Q: What is the target?

A: A DUF1492 domain-containing protein from Lachnospiraceae, possibly just one domain of it.

Q: The target sequence is: MLNHITTNQCRMLLQEANFIKKQYPKRIKEFQEILKEDRSLIEMSVDISAKISTNTGGHTGEIKDLENERIKNQILIRNLKTEILYMDNRLLQIKILENMMIRLKSMQVQCIEQTYFERKKPLQICQKLYISRSAYYRYLNKGIEELTKLYNQNIVSDAETENEEK

The starting 67-residue minibinder is: MKKYTIEELMQMVEDLDAAELRSFAERLSLSSAVSEAVKSSKEVTPELIELGDAFGDVLEKMKKEQQ

Folding the sequences together gives this model.
């Protein structure tokens, strides 16, 4: 299900992890609300259609307005559903990366956590960890490189395990 | 708060389709702008439908590619 990632994609996932986690429940709630609105529009359309068959006149504008709202809602439903499925995939990738963090060296983990999850500036991190800026970037970049490798090995290992029984 | 015309949003969707890498925050910002354009429109024009469909197509493409 998941493709390999590059080191740049790994950085982006880590940088955006907390934002995606925060946005996901909001998008789920929005999707549920739009589905409820669409069901309500369907019910109103049925009620108006029943009135038209027994009465004449006065309903053409209401039907047009409801049809327009339904078309708009169908656009929103499709796009939001696809966005939620996209976020599901990103959250899975983030979970895998977080699980692989345990396999990194301690200083690599601390540099990654303080940079991406705690959003500290490099100077603050260097002061807190008692390392030079050069050492900080070395730990960070090597940590990301190793994390990317572990992520990609995890995906390939699952596929290779299925094939090894040949 | 910046509002975009449908033409500007369509260009932004086309740019996203061509992009190699974009942040989730940028994609969400575009998604929110497209949704606002759809919700706030008084009439359902062919341009509005085209925008919504084009953005939906890009989202589905990106989902399949598993960025």
């Amino acid at each position: 299900m998941l493709n390999h990632i590059t080191t740049n994609q790994c950085r982006m996932l880590l940088q955006e992890a907390n934002f995606i986690k925060k946005q996901y429940p909001k998008r789920i709630k929005e999707f549920q609300e739009i589905l409820k609105e669409d069901r309500s529009l369907i019910e109103m359309s049925v009620d108006i259609s029943a009135k038209i068959s027994t009465n004449t006149g006065g309903h053409t504008g209401e039907i047009k307005d409801l049809e327009n709202e339904r078309i708009k809602n169908q656009i929103l439903i499709r796009n939001l559903k696809t966005e939620i499925l996209y976020m599901d995939n990103r959250l899975l990738q983030i979970k895998i990366l977080e699980n692989m963090m345990i396999r990194l060296k301690s200083m690599q983990v601390q540099c990654i956590e303080q940079t991406y999850f705690e959003r500290k500036k490099p100077l603050q991190i260097c002061q807190k960890l008692y390392i030079s800026r050069s050492a900080y970037y070395r730990y960070l970049n090597k940590g990301i490189e190793e994390l990317t490798k572990l992520y990609n090995q995890n995906i390939v290992s699952d596929a290779e395990t299925e094939n090894e029984e040949k | 708060m910046k509002k975009y015309t449908i033409e500007e949003l369509m260009q932004m969707v086309e740019d996203l389709d061509a992009a190699e890498l974009r942040s989730f925050a940028e994609r969400l910002s575009l998604s929110s702008a497209v949704s606002e354009a759809v919700k706030s429109s008084k009439e359902v024009t062919p341009e509005l439908i085209e925008l919504g469909d084009a953005f939906g197509d890009v989202l589905e493409k990106m989902k399949k590619e598993q960025q």

Where does it sit?

A: On a largely helical surface, including the target's M12 to E30 and N68 to Y86 stretches. All structures and binding changes here come from prediction, not laboratory measurement.

Q: Replacements are always in the binder, and the residues they touch are the target's. In L28Y+K63L, L28 rests on F19, Q23 and R27, and K63 on T82 and L85. Is the mutant predicted to hurt binding?

A: No, it helps, and becomes the working design. Y28 keeps those neighbors and hydrogen-bonds to Q23 and R27, while L63 also reaches Y86. Either could explain the gain.

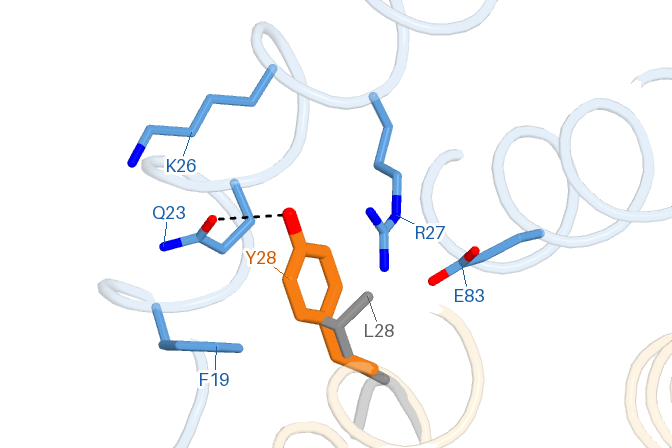
L28Y near target F19, Q23 and R27, with the old side chain gray, the new one orange and target residues blue. These views use one predicted model apiece and draw its polar contacts as dashes; the description keeps to bonds found in a majority of the models.

Q: In F24G+S35I, F24 lies against E16, F19, I20, Y86 and M87, while S35 grazes L76. Does predicted affinity improve?

A: Yes, and both are kept. G24 retains only a backbone hydrogen bond to E16, but I35 settles on L76 and L80. Covering those leucines may outweigh losing the ring.

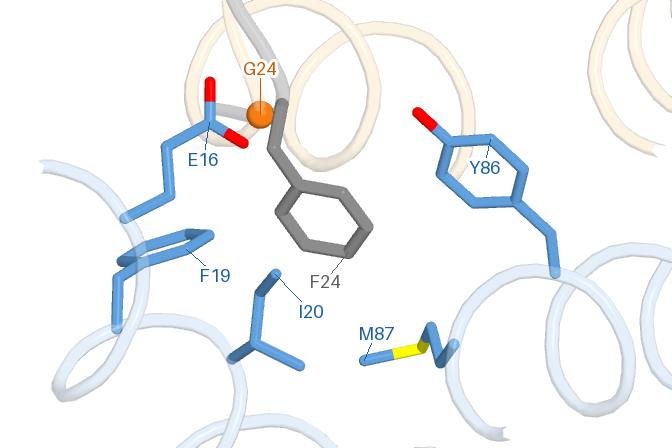
F24G near target E16, F19, I20, Y86 and M87.

Q: In L59D+E60R, L59 contacts N79, T82 and E83, while E60 touches T82 and forms a salt bridge with R78. Is this a predicted downgrade?

A: Yes, a large one. D59 holds only T82, R60 sets a positive charge beside R78, and binder D57 loses its bridge there. Repulsion and lost packing probably both matter.

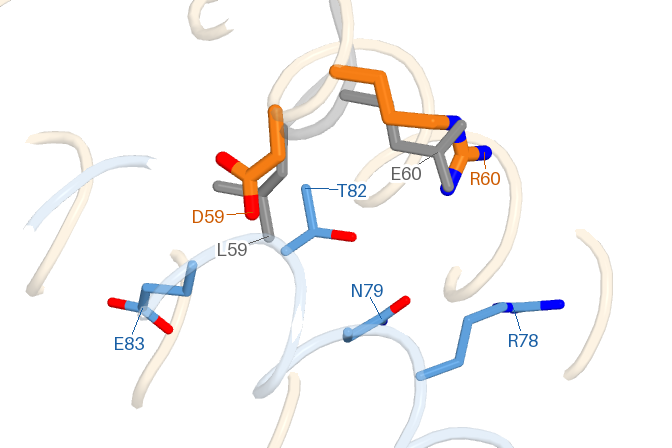
L59D+E60R near target R78, N79, T82 and E83.

Q: In S23A+Y28D, S23 brushes M12 and E16, and Y28 has its packing and hydrogen bonds around Q23. Should that hurt binding?

A: No, predicted binding is essentially unchanged, so the working design stays. A23 remains peripheral. D28 gains a salt bridge to target R27, perhaps offsetting the missing ring and its closeness to acidic E83.

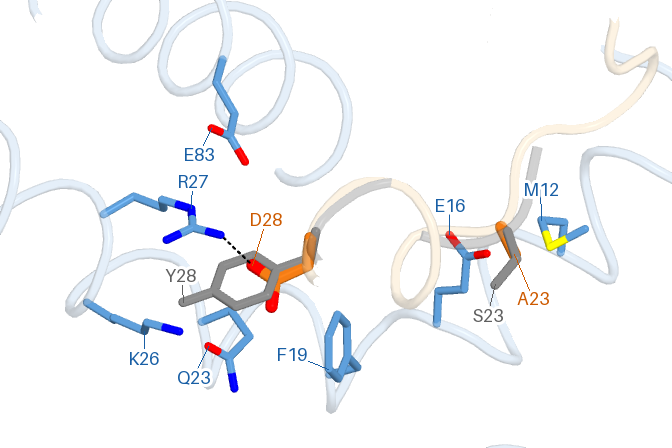
S23A+Y28D near target M12, E16, F19, Q23 and R27.

Q: In S32G+E65L, S32 hydrogen-bonds to target R27, and E65 has a backbone hydrogen bond with N3. Does modelled affinity rise?

A: No, it drops sharply. Both bonds disappear and the binder shifts position. Glycine may also loosen the helix.

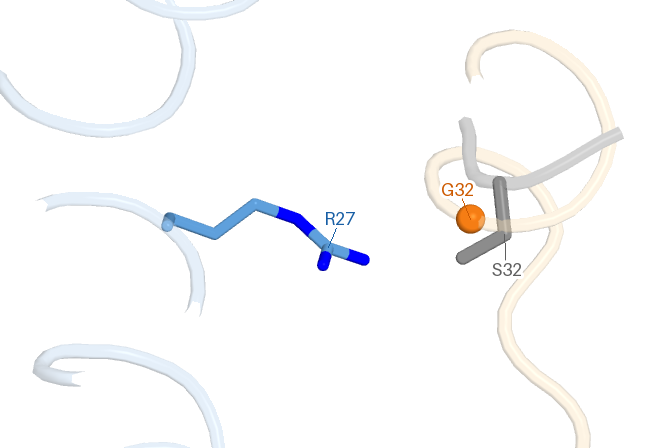
S32G near target R27.

Q: In I35M+V44A+L59F+E60S, I35 covers L76 and L80, V44 meets N68, I71 and K72, L59 lies by T82, and E60 pairs with R78. Is it a step down in the predictions?

A: Yes, far down. M35 and F59 still pack, but A44 leaves K72 and S60 loses the salt bridge. The smaller side chains may cost support, though none is tested alone.

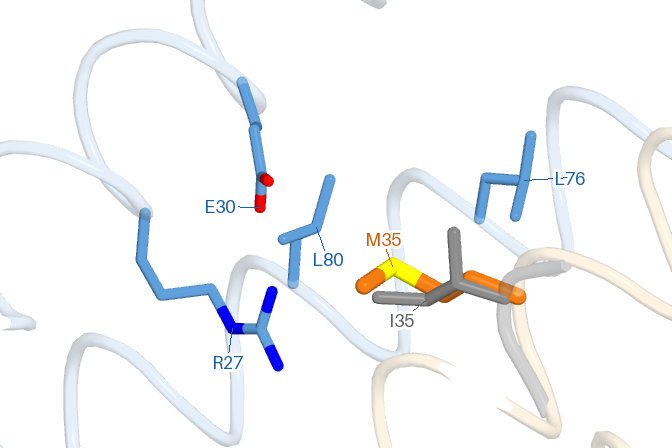
I35M near target R27, E30, L76 and L80.

Q: In S32M+K39R+E60Q+M62F, S32 bonds to target R27, K39 touches K72 and L76, E60 pairs with R78, and M62 rests on Y86. Is binding expected to suffer?

A: Yes. R39 adds I34 and F62 keeps Y86, but Q60 trades its salt bridge for a hydrogen bond to T82. M32 and binder Y28 both lose hydrogen bonds to target R27, a plausible cause.

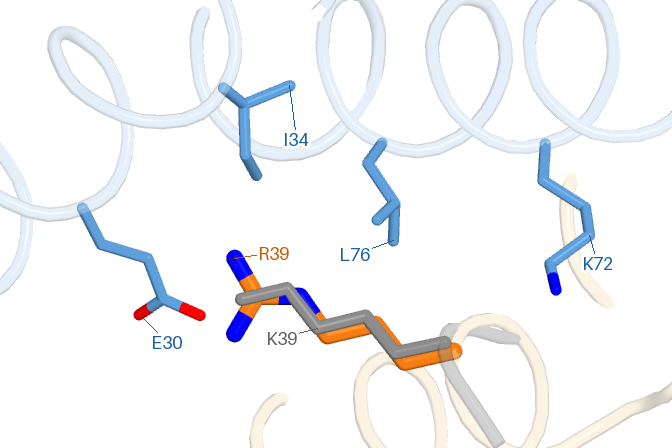
K39R near target E30, I34, K72 and L76.

Q: In A25I+S31Y, A25 sits on F19, and S31 hydrogen-bonds to target R27 and E83. Is computed affinity higher?

A: No, much lower. I25 leaves F19, Y31 exchanges hydrogen bonds for packing, and binder I35 loses L80. The ring may crowd a spot suited to a small polar group.

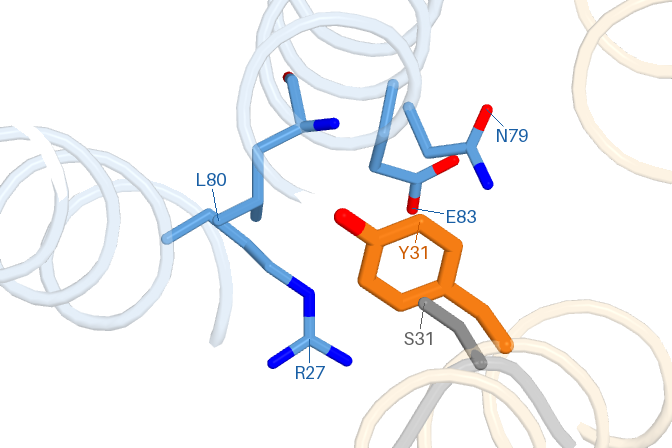
S31Y near target R27, N79, L80 and E83.

Q: In L48F+E60Q, L48 skims K72, and E60 pairs with R78. Do the predictions make this a downgrade?

A: No, a lateral move, and it is not kept. F48 only grazes I75, and Q60 hydrogen-bonds to T82. Binder positions 57 and 60 both lose their bridges to R78, so those appear dispensable here.

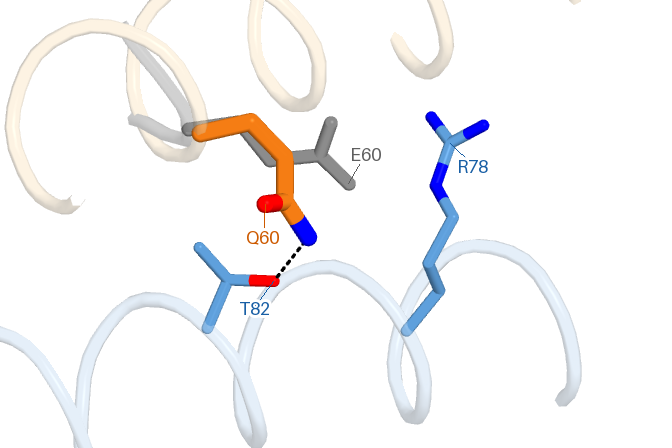
E60Q near target R78 and T82.

Q: In Y28F+Q67I, Y28 hydrogen-bonds to Q23 and target R27, and Q67 has a backbone bond with N3. Does this harm modelled binding?

A: No, it stays about level, and the working design stands. F28 keeps the packing and the backbone bond, while I67 adds M1. The tyrosine hydroxyl seems optional.

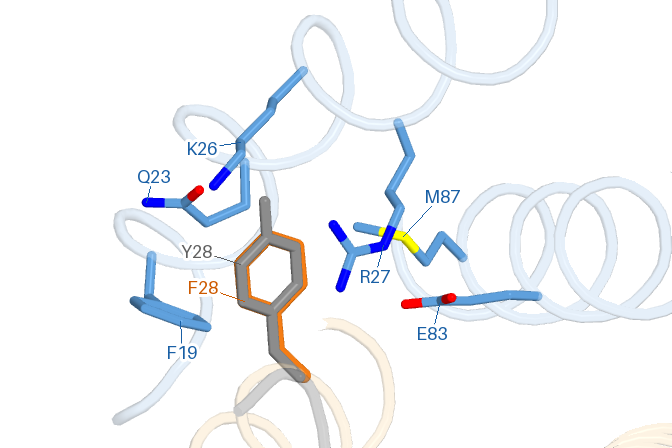
Y28F near target F19, Q23 and R27.

Q: In S23N+V38W, S23 lightly touches M12 and E16, and V38 rests on K72 and L76. Is affinity predicted to improve?

A: No, it drops. N23 has no lasting contact. W38 adds I75 and hydrogen bonds to K72, yet binder R27 loses E83, so the bulk may disturb the fit further along the helix.

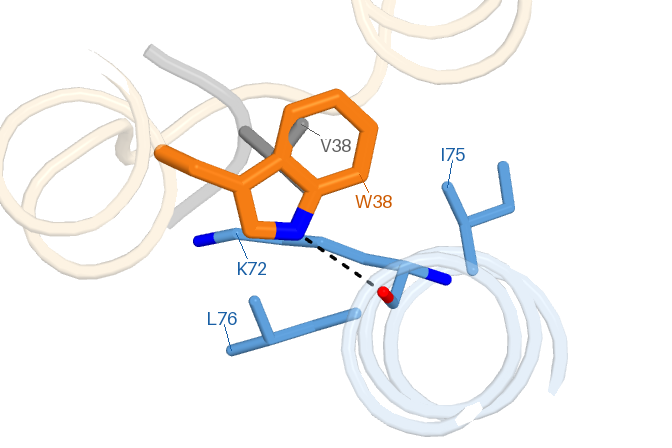
V38W near target K72, I75 and L76.

Q: In R27K+I35T+G52K+D57A, binder R27 touches Y86 and pairs with E83, I35 covers L76 and L80, G52 has a backbone bond with N79, and D57 pairs with R78. Is this an expected downgrade?

A: Yes, a steep one. K27 keeps its salt bridge, but T35 loses L80, A57 loses contact, and K52 brings positive charge near R78. Repulsion and thinner hydrophobic cover are likely contributors.

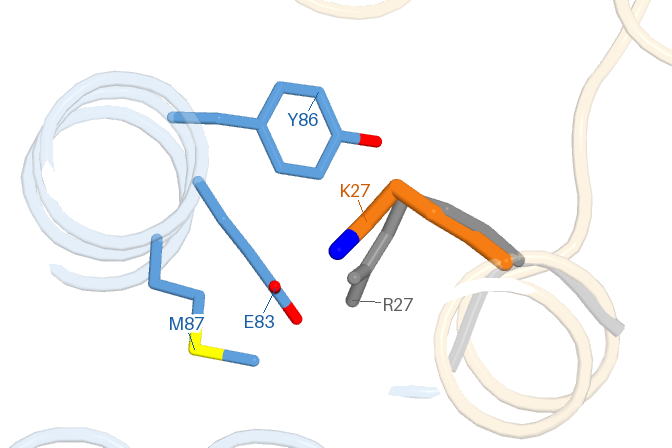
R27K near target E83, Y86 and M87.

Q: In Y28A+V38S+K42Q+Q66R, Y28 lies across F19, Q23 and target R27, V38 rests on K72 and L76, K42 brushes N68, and Q66 hydrogen-bonds to N3, Y86 and N89. Does predicted binding suffer?

A: Yes. A28 and S38 pack less, Q42 has no stable partner, and R66 gives up the glutamine's hydrogen bonds. The cost could be spread among them.

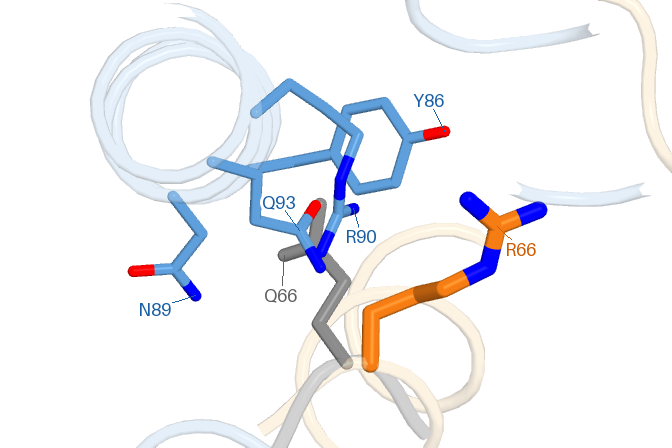
Q66R near target Y86, N89, R90 and Q93.

Q: In A25E+R27M+V34I+D53Q, A25 sits on F19, binder R27 touches Y86 and pairs with E83, V34 has no steady partner, and D53 pairs with R78. Does computed affinity go up?

A: Yes, and this mutant becomes the working design. E25 keeps F19 and forms a salt bridge with R119, despite nearby acidic E16. M27 packs on E83 and Y86 without a charge, Q53 keeps just the backbone bond to R78, and I34 still lacks a partner. The new bridge may help, but its share is unknown.

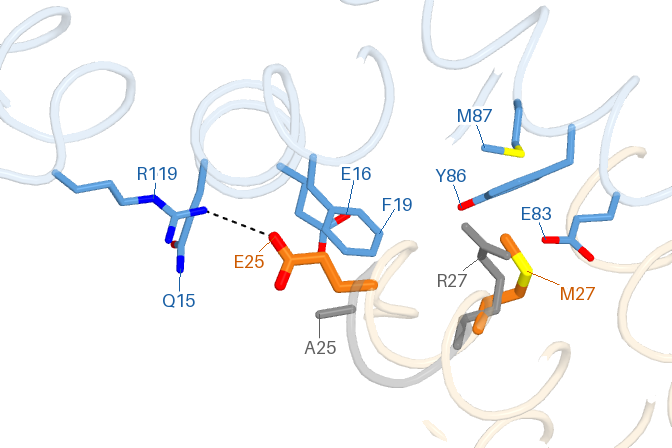
A25E+R27M near target E16, F19, E83, Y86 and R119.

Q: In M27G+Y28N, M27 rests on E83 and Y86, and Y28 spans F19, Q23 and target R27. Is that a modelled downgrade?

A: Yes. G27 loses its contacts, while N28 keeps some packing and still bonds to target R27. Since aspartate at 28 is tolerated in an earlier mutant, losing the methionine is the likelier cause.

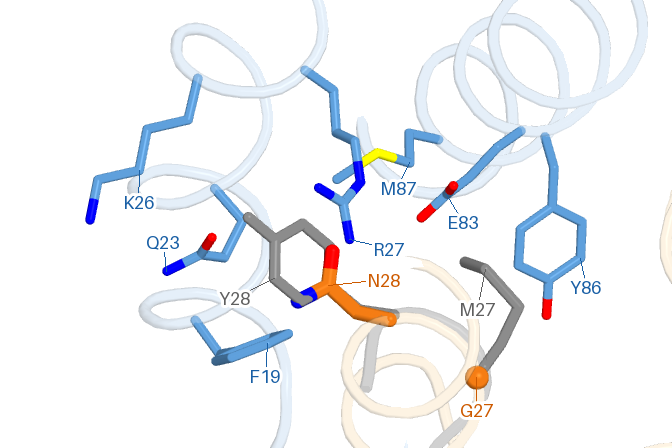
M27G+Y28N near target F19, Q23, R27, E83 and Y86.

Q: In Q53T+L63Y, Q53 has a backbone bond with R78, and L63 lies on L85 and Y86. Is this predicted to hurt?

A: No, binding is essentially unchanged, and neither is kept. T53 and Y63 preserve the same contacts, suggesting some latitude at both positions.

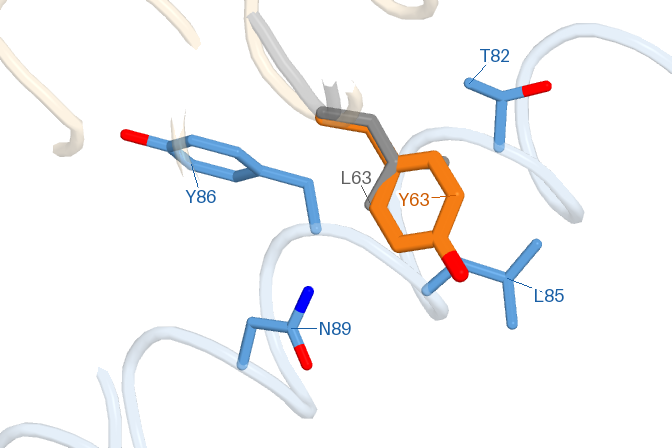
L63Y near target T82, L85, Y86 and N89.

Q: In S32E+L63N, S32 hydrogen-bonds to target R27, and L63 covers L85 and Y86. Does expected affinity improve?

A: No, it falls. E32 switches to a salt bridge with K26, and N63 adds hydrogen bonds to the backbone of T82 and Y86. These may not repay losing the serine's bond and the leucine's hydrophobic surface.

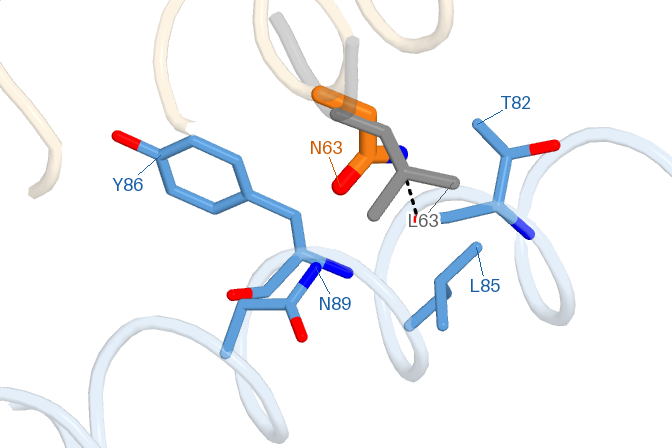
L63N near target T82, L85, Y86 and N89.

Q: Which design is best overall?

A: The one carrying F24G+A25E+R27M+L28Y+V34I+S35I+D53Q+K63L. It is predicted to bind far better than the start, with a confidently modelled interface.

Its sequence is: MKKYTIEELMQMVEDLDAAELRSGEEMYSLSSAIIEAVKSSKEVTPELIELGQAFGDVLEKMLKEQQ

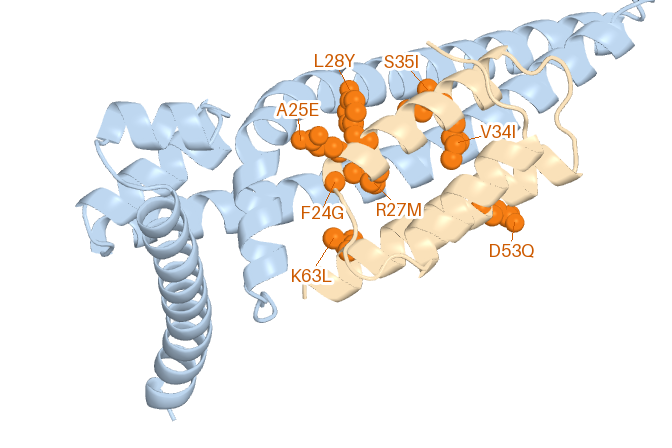
The whole final complex, with the target pale blue, the binder pale orange and side chains differing from the start as orange spheres.

Q: What does this target want from a binder?

A: The predictions favor hydrophobic side chains at binder 35 over target L76 and L80, at 27 against Y86, at 63 over L85 and Y86, and leucine at 59 by T82. They favor serines at 31 and 32 facing target R27, valines at 38 and 44 around K72, glutamine at 66 by N89, and glutamate at 25 reaching R119. Position 28 takes an aromatic ring or aspartate, and 24 needs no side chain.

They disfavor positive charge near target R78, large rings at 31 or 38, glycine at 27, and replacing serine 32. Because every mutant combines replacements, each of these preferences is an inference.